# Minibinder design on the strand face of a bacterial carbonic anhydrase

The site is a greasy surface edged with charge. Exposed strands and a nearby loop offer aliphatic and aromatic side chains, which favor a nonpolar partner. Around them lie acidic and basic residues and open backbone groups, which lose water when covered and need polar partners in return. A binder has to satisfy both at once.

The target is a bacterial carbonic anhydrase, from a family of enzymes that interconvert carbon dioxide and bicarbonate.

Target sequence: MKLSTRDGQFPFATILSCIDSRVSAELVFDQGLGDIFSIRIAGNFVNQDILGSMEFACKIAGSKLIVVLGHTSCGAIKGACDDAKMGNLTHLLEKIKPAVASVKLPEEPANRTSKNDQFVDEVAKNNVSLAIDKIRIESPILKEMEDKGEIKIVGALYDVHNGRVDFYES

The binder is a 76-residue helical minibinder.

Starting sequence: DKEKLRKVDEKINGLERLIRKVKNKEQIAYLKRALRYLKRVKRRIKESDDPDEIEQLFVDPVVIAQAVINMIKELN

Backbone model:
Amino acid sequence: MKLSTRDGQFPFATILSCIDSRVSAELVFDQGLGDIFSIRIAGNFVNQDILGSMEFACKIAGSKLIVVLGHTSCGAIKGACDDAKMGNLTHLLEKIKPAVASVKLPEEPANRTSKNDQFVDEVAKNNVSLAIDKIRIESPILKEMEDKGEIKIVGALYDVHNGRVDFYES
Amino acid sequence: DKEKLRKVDEKINGLERLIRKVKNKEQIAYLKRALRYLKRVKRRIKESDDPDEIEQLFVDPVVIAQAVINMIKELN
Repeated sequence: MKLSTRDGQFPFATILSCIDSRVSAELVFDQGLGDIFSIRIAGNFVNQDILGSMEFACKIAGSKLIVVLGHTSCGAIKGACDDAKMGNLTHLLEKIKPAVASVKLPEEPANRTSKNDQFVDEVAKNNVSLAIDKIRIESPILKEMEDKGEIKIVGALYDVHNGRVDFYES
Repeated sequence: DKEKLRKVDEKINGLERLIRKVKNKEQIAYLKRALRYLKRVKRRIKESDDPDEIEQLFVDPVVIAQAVINMIKELN
């Protein structure tokens, strides 16, 4: 993969999103790689390698926008709600559990599962906010760039059923 | 798919309107990059016969375009 485009321009934006095909797509080795950095992980959370990728995109490659894009009906969120256990997925879902805990209602455990779409989607919403918090806390580089106005970090939630995008006040 | 193209067109139109209003040359250049990206994606969507490919192509451009619009409006 080349770090520069044919025009000598680096991608202008960076998006962190889920692996769910309904949310977004990027054709590998297409012109799309020249326009945006796309980072995908089930549940659109951050870890150390995600942060390093964002730091490369913004500090080295000059991207001025980070979008953390969550979505409704997310399988990883559902798995975290159900406390699913399966190989390495167990550890991935543990990264999402703080978002599950952050949603206080409903209180009844039977209603705090993947069968409750409202609960799942509220967890997905909070998960975006928590990911943005982690970027600011765990990447001094990105936080400094944001404070200087060199980049902007935004959250959004995509509703897979009606196509609406709700942007966060951050 | 017709609905998806309409949503892409809405963002294209929004970017074009903002380009005409903004005076900062760096911001105009940034908006033009976003506009080129959306127009390229629109062409890809129009060329596709595969509903799954169209769904996959649609979301990121619309979200990114709106994020760019919001960012530039906030700066002005």

On the target, I15, L65, V67, L69, V165 and F167 form the nonpolar strand face, with F10, P11, F12 and I36 in loops beside it. D35, K64, K152 and the target's own R40 supply charge. In the starting model, binder helix 2 covers the F12 loop and helix 3 lies along the strands.

Structures and outcomes here are all computed: each verdict condenses how a prediction model sees the interface, and none is a laboratory result. Every design changes the running best, which is replaced only when predicted binding improves.

## N70L

N70L swaps a polar side chain for a nonpolar one on binder helix 3. Predicted binding is weaker, and the running best stays. N70 makes only slight contact with target F167. The leucine model is too uncertain to give contacts, so nothing shows why added greasiness near F167 fails to help.

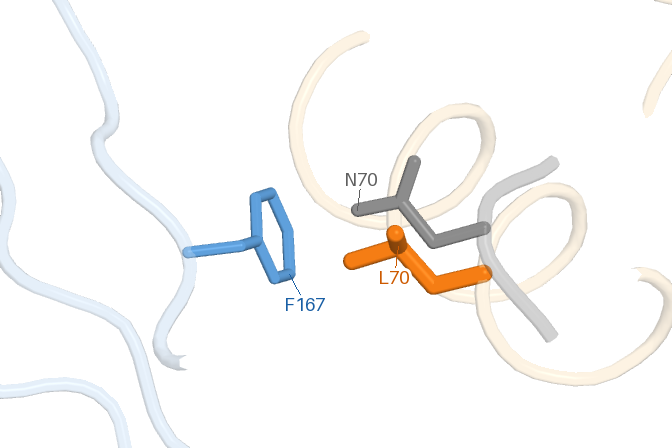
Close-up of N70L, with the old side chain in gray, the new one in orange and target residue F167 in blue. Only one of the repeated predictions is pictured each time, with dashes for its possible hydrogen bonds; only those that persist from model to model count as bonds in the text.

## K7L

K7L removes a positive charge from binder helix 1. Predicted binding is about the same, so the starting design remains the running best. K7 only grazes target N162 and G163, and L7 has no lasting contact with the target. Losing so slight a contact probably costs little, and leucine finds nothing to replace it.

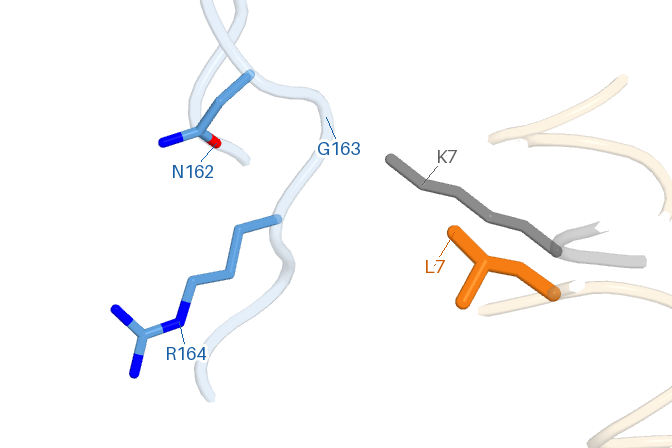
Close-up of K7L beside target residues N162, G163 and R164.

## E53T and M71Q

This design pairs E53T with M71Q, both on binder helix 3. Predicted binding is much weaker, and neither mutation is kept. E53 has no lasting target contact, while M71 lies against target K152. Glutamine is more polar than methionine and may cover that spot less well, but the model gives no reliable new contacts and the two mutations cannot be separated.

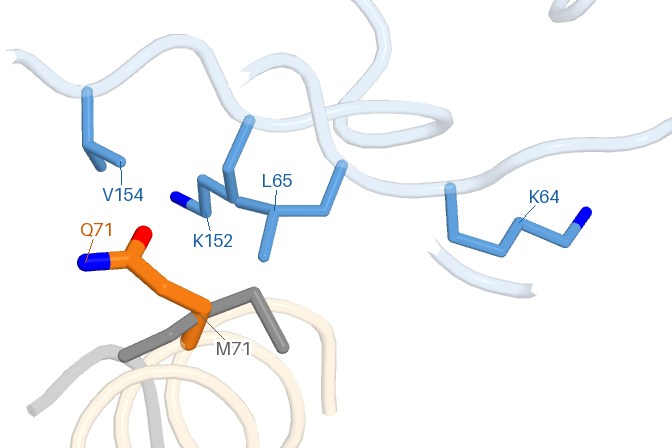
Close-up of M71Q with target residues K64, L65, K152 and V154.

## Y37N, A67L and N70E

Three mutations come together: Y37N on binder helix 2, with A67L and N70E on helix 3. Predicted binding is much weaker, and the running best is unchanged. Y37 covers target F12, D35 and I36, A67 sits against L65 and F167, and N70 lightly touches F167. Asparagine has no aromatic ring to offer F12, a plausible part of the loss, though this design cannot say how much each mutation contributes.

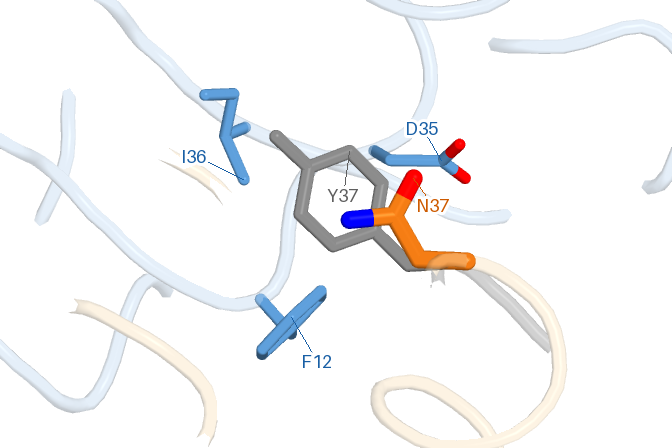
Close-up of Y37N, laid onto the earlier design's pose, with target residues F12, D35 and I36.

## R33K

R33K keeps the positive charge on binder helix 2 but changes the group that carries it. Predicted binding is much weaker, and R33 stays. That arginine rests against target P11 and F12, and its side chain hydrogen-bonds to the backbone of F10. Since charge is conserved, the likelier issue is that lysine has fewer hydrogen-bonding groups to offer.

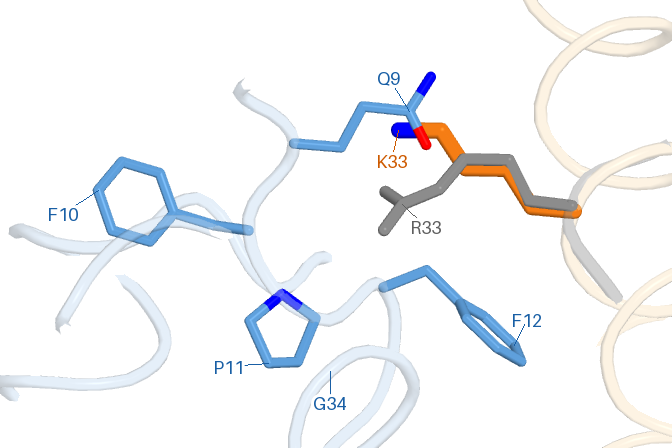
Close-up of R33K, laid onto the earlier design's pose, with target residues Q9, F10, P11, F12 and G34.

## Y30E and E53D

Y30E on binder helix 2 is joined by E53D on helix 3. Predicted binding is much weaker, and both are dropped. Y30 lies over target F12 and K64, and its side chain hydrogen-bonds to the backbone of F12; E53 has no lasting contact. Glutamate could in principle attract K64, but it lacks the ring that covers F12. That may explain the loss, although E53D is not tested alone.

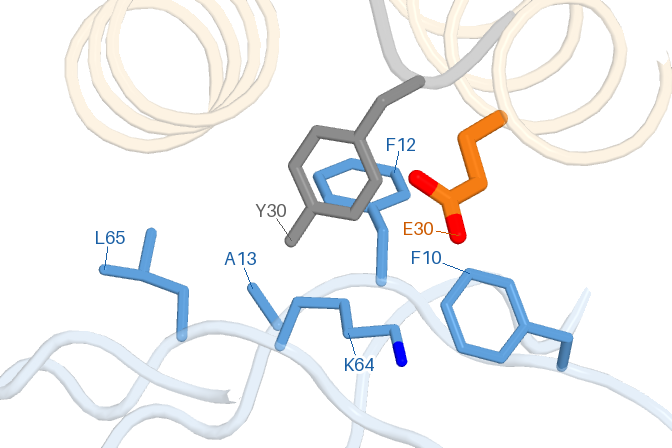
Close-up of Y30E with target residues F10, F12, A13, K64 and L65.

## Q66W and A67L

Q66W and A67L enlarge two neighboring side chains on binder helix 3. Predicted binding is much weaker, and the running best holds. Q66 sits against target F167, and A67 against L65 and F167. The added bulk may not fit where small and medium side chains already lie close to the strands, but with no dependable pose this is only an inference, and it covers the pair.

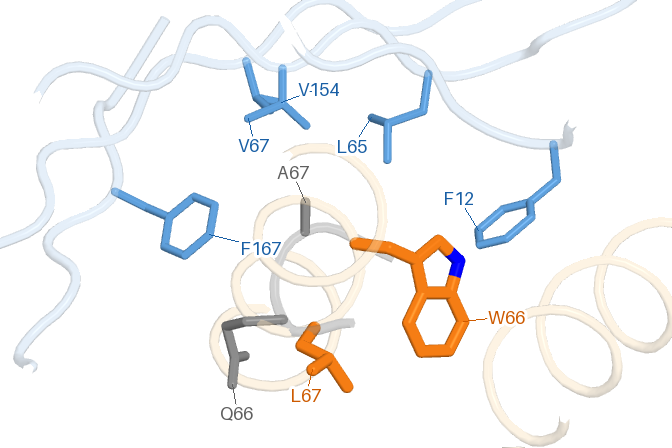
Close-up of Q66W and A67L, laid onto the earlier design's pose, with target residues F12, L65, V67, V154 and F167.

## Q56H and L57I

Q56H and L57I fall side by side near the start of binder helix 3. Predicted binding is much weaker, and neither is carried forward. Q56 touches target S21 and A25 and shares a backbone-to-backbone hydrogen bond with A25; L57 makes slight contact with L27. The contacts don't explain so large a drop from two modest changes, and no variant separates them.

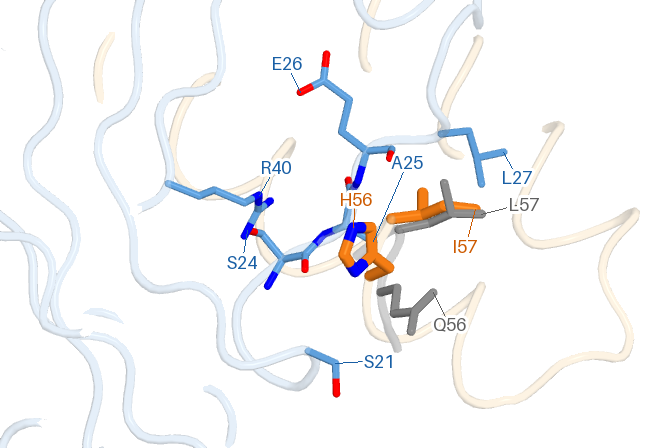
Close-up of Q56H and L57I, laid onto the earlier design's pose, with target residues S21, S24, A25, E26, L27 and R40.

## Y37W and E55Q

Y37W on binder helix 2 is combined with E55Q on helix 3. Predicted binding is stronger, and this design becomes the running best. W37 keeps the contacts with target F12, D35 and I36 and adds V28. Q55 hydrogen-bonds to Y158, where E55 only brushed Y158 and R22. Binder R33 also gains a salt bridge with target D35. Tryptophan's larger aromatic surface plausibly helps, but the credit belongs to the pair.

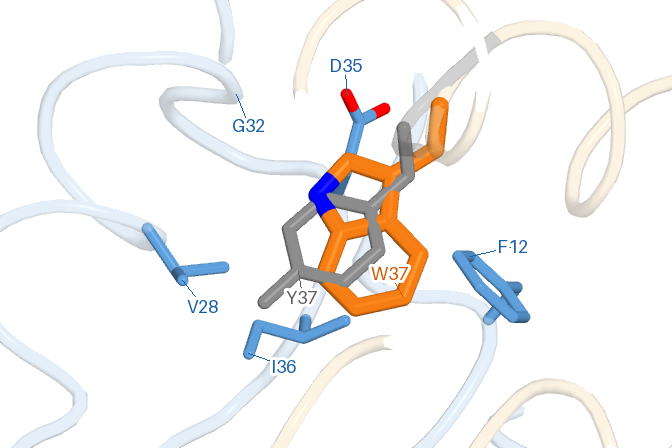
Close-up of Y37W with target residues F12, V28, G32, D35 and I36.

## A34L, I64F and A67R

A34L on binder helix 2 joins I64F and A67R on helix 3, all larger side chains. Predicted binding is much weaker, so the Y37W and E55Q design remains the running best. A34 touches target F12; I64 reaches F12, I15 and I36; A67 lies against L65 and F167. Extra bulk may crowd this close-fitting region, and A67R also brings charge to a nonpolar patch. Which mutation does the damage is unknown.

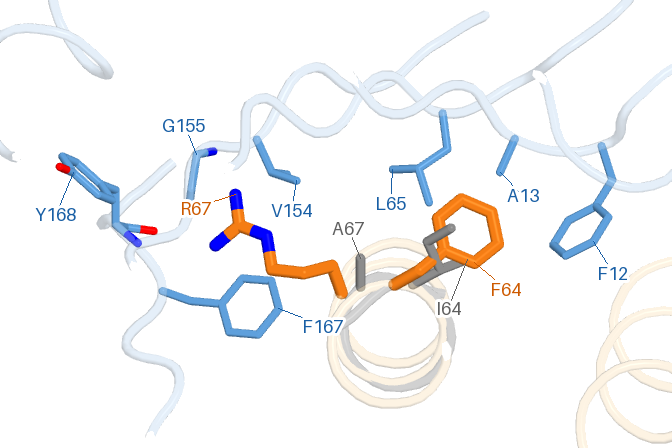
Close-up of I64F and A67R, laid onto the earlier design's pose, with target residues F12, A13, L65, V154, G155, F167 and Y168.

## V41A

V41A trims a side chain on binder helix 2. Predicted binding is much weaker, and V41 is retained. Neither valine nor alanine has a lasting target contact, so direct contacts don't explain the result. What does change is elsewhere: Y30 no longer hydrogen-bonds to the backbone of target F12. An indirect effect on the binder is possible, but not shown.

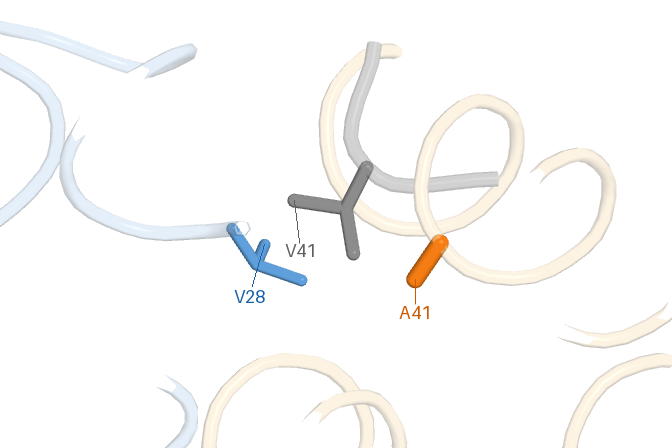
Close-up of V41A with target residue V28.

## V59F and I64M

V59F and I64M replace two nonpolar side chains on binder helix 3 with other nonpolar ones. Predicted binding is much weaker, and the running best is unchanged. V59 sits against target V23 and Y158, while I64 lies among F12, I15 and I36. Greasiness is retained, so size and shape may matter here, though the two changes are not separated.

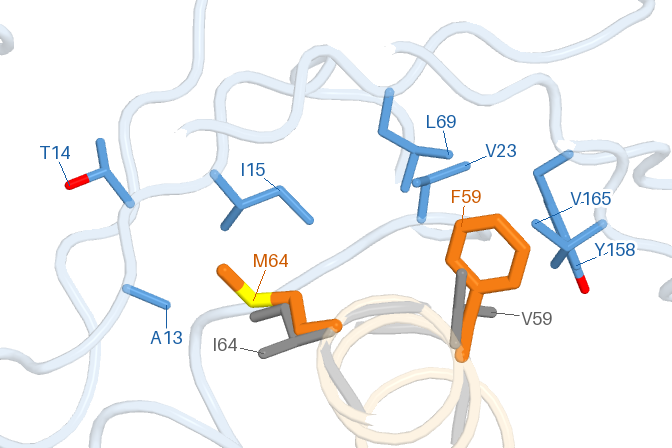
Close-up of V59F and I64M, laid onto the earlier design's pose, with target residues A13, T14, I15, V23, L69, Y158 and V165.

## K7R

K7R keeps the positive charge on binder helix 1. Predicted binding is stronger, and the mutation joins the running best. K7 only skims target G163, whereas the side chain of R7 hydrogen-bonds to the G163 backbone. Arginine's additional hydrogen-bonding groups probably favor this. The gain comes even though A67 loses its contact with target L65.

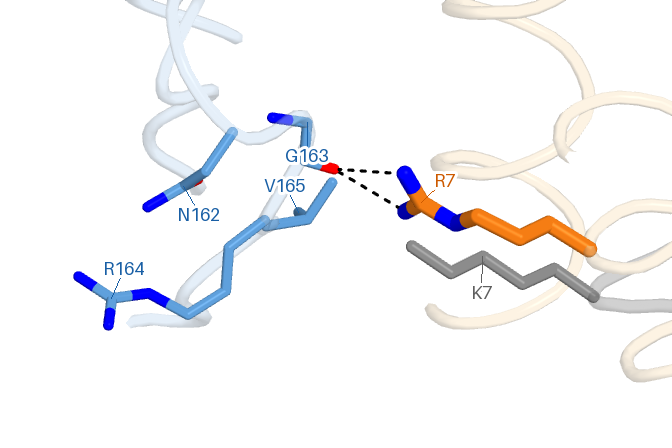
Close-up of K7R with target residues N162, G163, R164 and V165.

## E26D, R40K and P61G

This design combines E26D and R40K on binder helix 2 with P61G on helix 3. Predicted binding is stronger, and all three are carried forward. D26 keeps contact with target L3 and adds S4. K40 retains the salt bridge to D35 and gains a side-chain hydrogen bond to the backbone of L33. Residue 61 has no lasting target contact either way.

Elsewhere, Y30 reaches L3 and D52 forms a salt bridge with R22, while Q55 loses its contacts with R22 and V59 leaves V23. The polar gains may outweigh those losses, but no single mutation can claim the result.

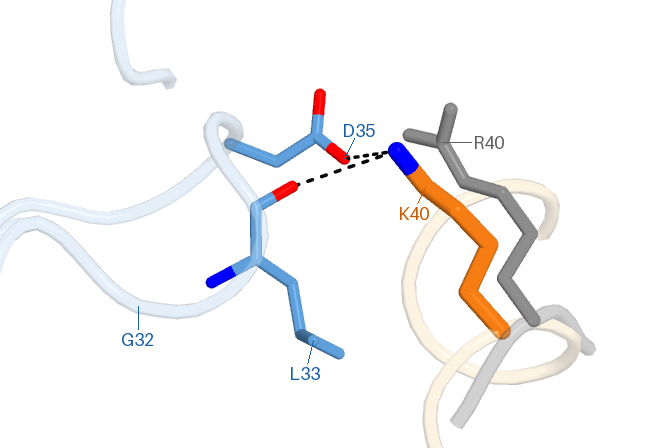
Close-up of R40K with target residues G32, L33 and D35.

## W37N

W37N puts a small polar side chain at the center of binder helix 2's contact with the loops. Predicted binding is much weaker, and W37 stays. The tryptophan covers target F12, L33, D35 and I36; asparagine keeps only F12 and D35. D26 also loses L3, and D52 loses its salt bridge with R22. With this mutation made alone, the lost nonpolar cover is a likely cause.

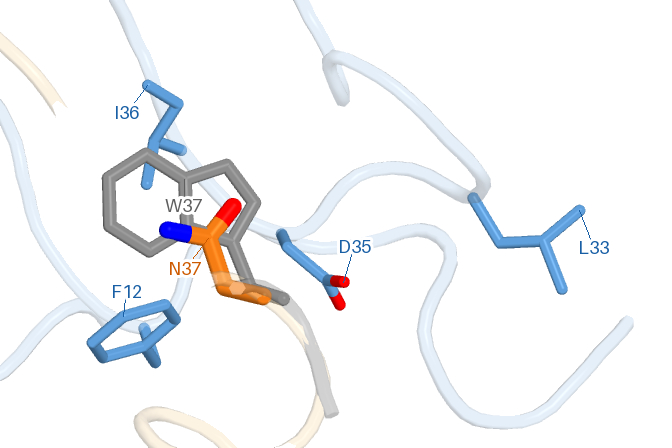
Close-up of W37N with target residues F12, L33, D35 and I36.

## The final design

The best design is the one carrying K7R, E26D, Y37W, R40K, E55Q and P61G. Its predicted binding is much stronger than the starting design's, and its modelled interface is confident.

Final sequence: DKEKLRRVDEKINGLERLIRKVKNKDQIAYLKRALRWLKKVKRRIKESDDPDEIQQLFVDGVVIAQAVINMIKELN

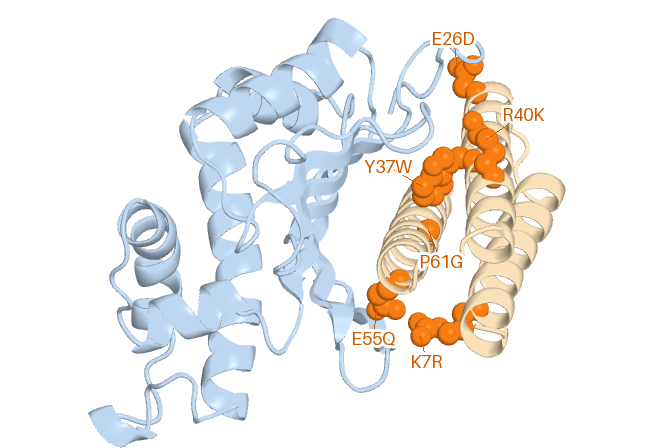
The whole final complex, with the target in pale blue, the binder in pale orange and the side chains that differ from the start as orange spheres.

## What this target wants from a binder

The predictions favor a large aromatic side chain at binder position 37, over target F12 and I36. Tyrosine serves in the starting design, tryptophan appears in the improved ones, and asparagine alone is costly. Position 33 calls for arginine specifically, since lysine fails there despite its matching charge. Y30 also looks valuable beside F12, though its replacement was tested only together with E53D.

Along the strands, the model favors keeping V59, I64 and A67 as they are. Every larger or reshaped replacement tried there does badly, but always in company, so the blame stays shared. Leucine at position 70 is unhelpful on its own, and V41 deserves keeping even without a direct contact.

At the rim, polar groups should meet specific partners. Arginine at position 7 suits the G163 backbone better than lysine or leucine. A positive side chain at position 40 suits D35, and both arginine and lysine can pair with it. Aspartate at 26 and glutamine at 55 belong to improved designs, but neither is proven alone. The final model also pairs binder D60 with target R40 and binder E74 with target K152, contacts that no mutation here tests.

The changes to avoid are losing the aromatic cover over F12, treating lysine and arginine as interchangeable everywhere, and adding bulk against the strands without checking the fit.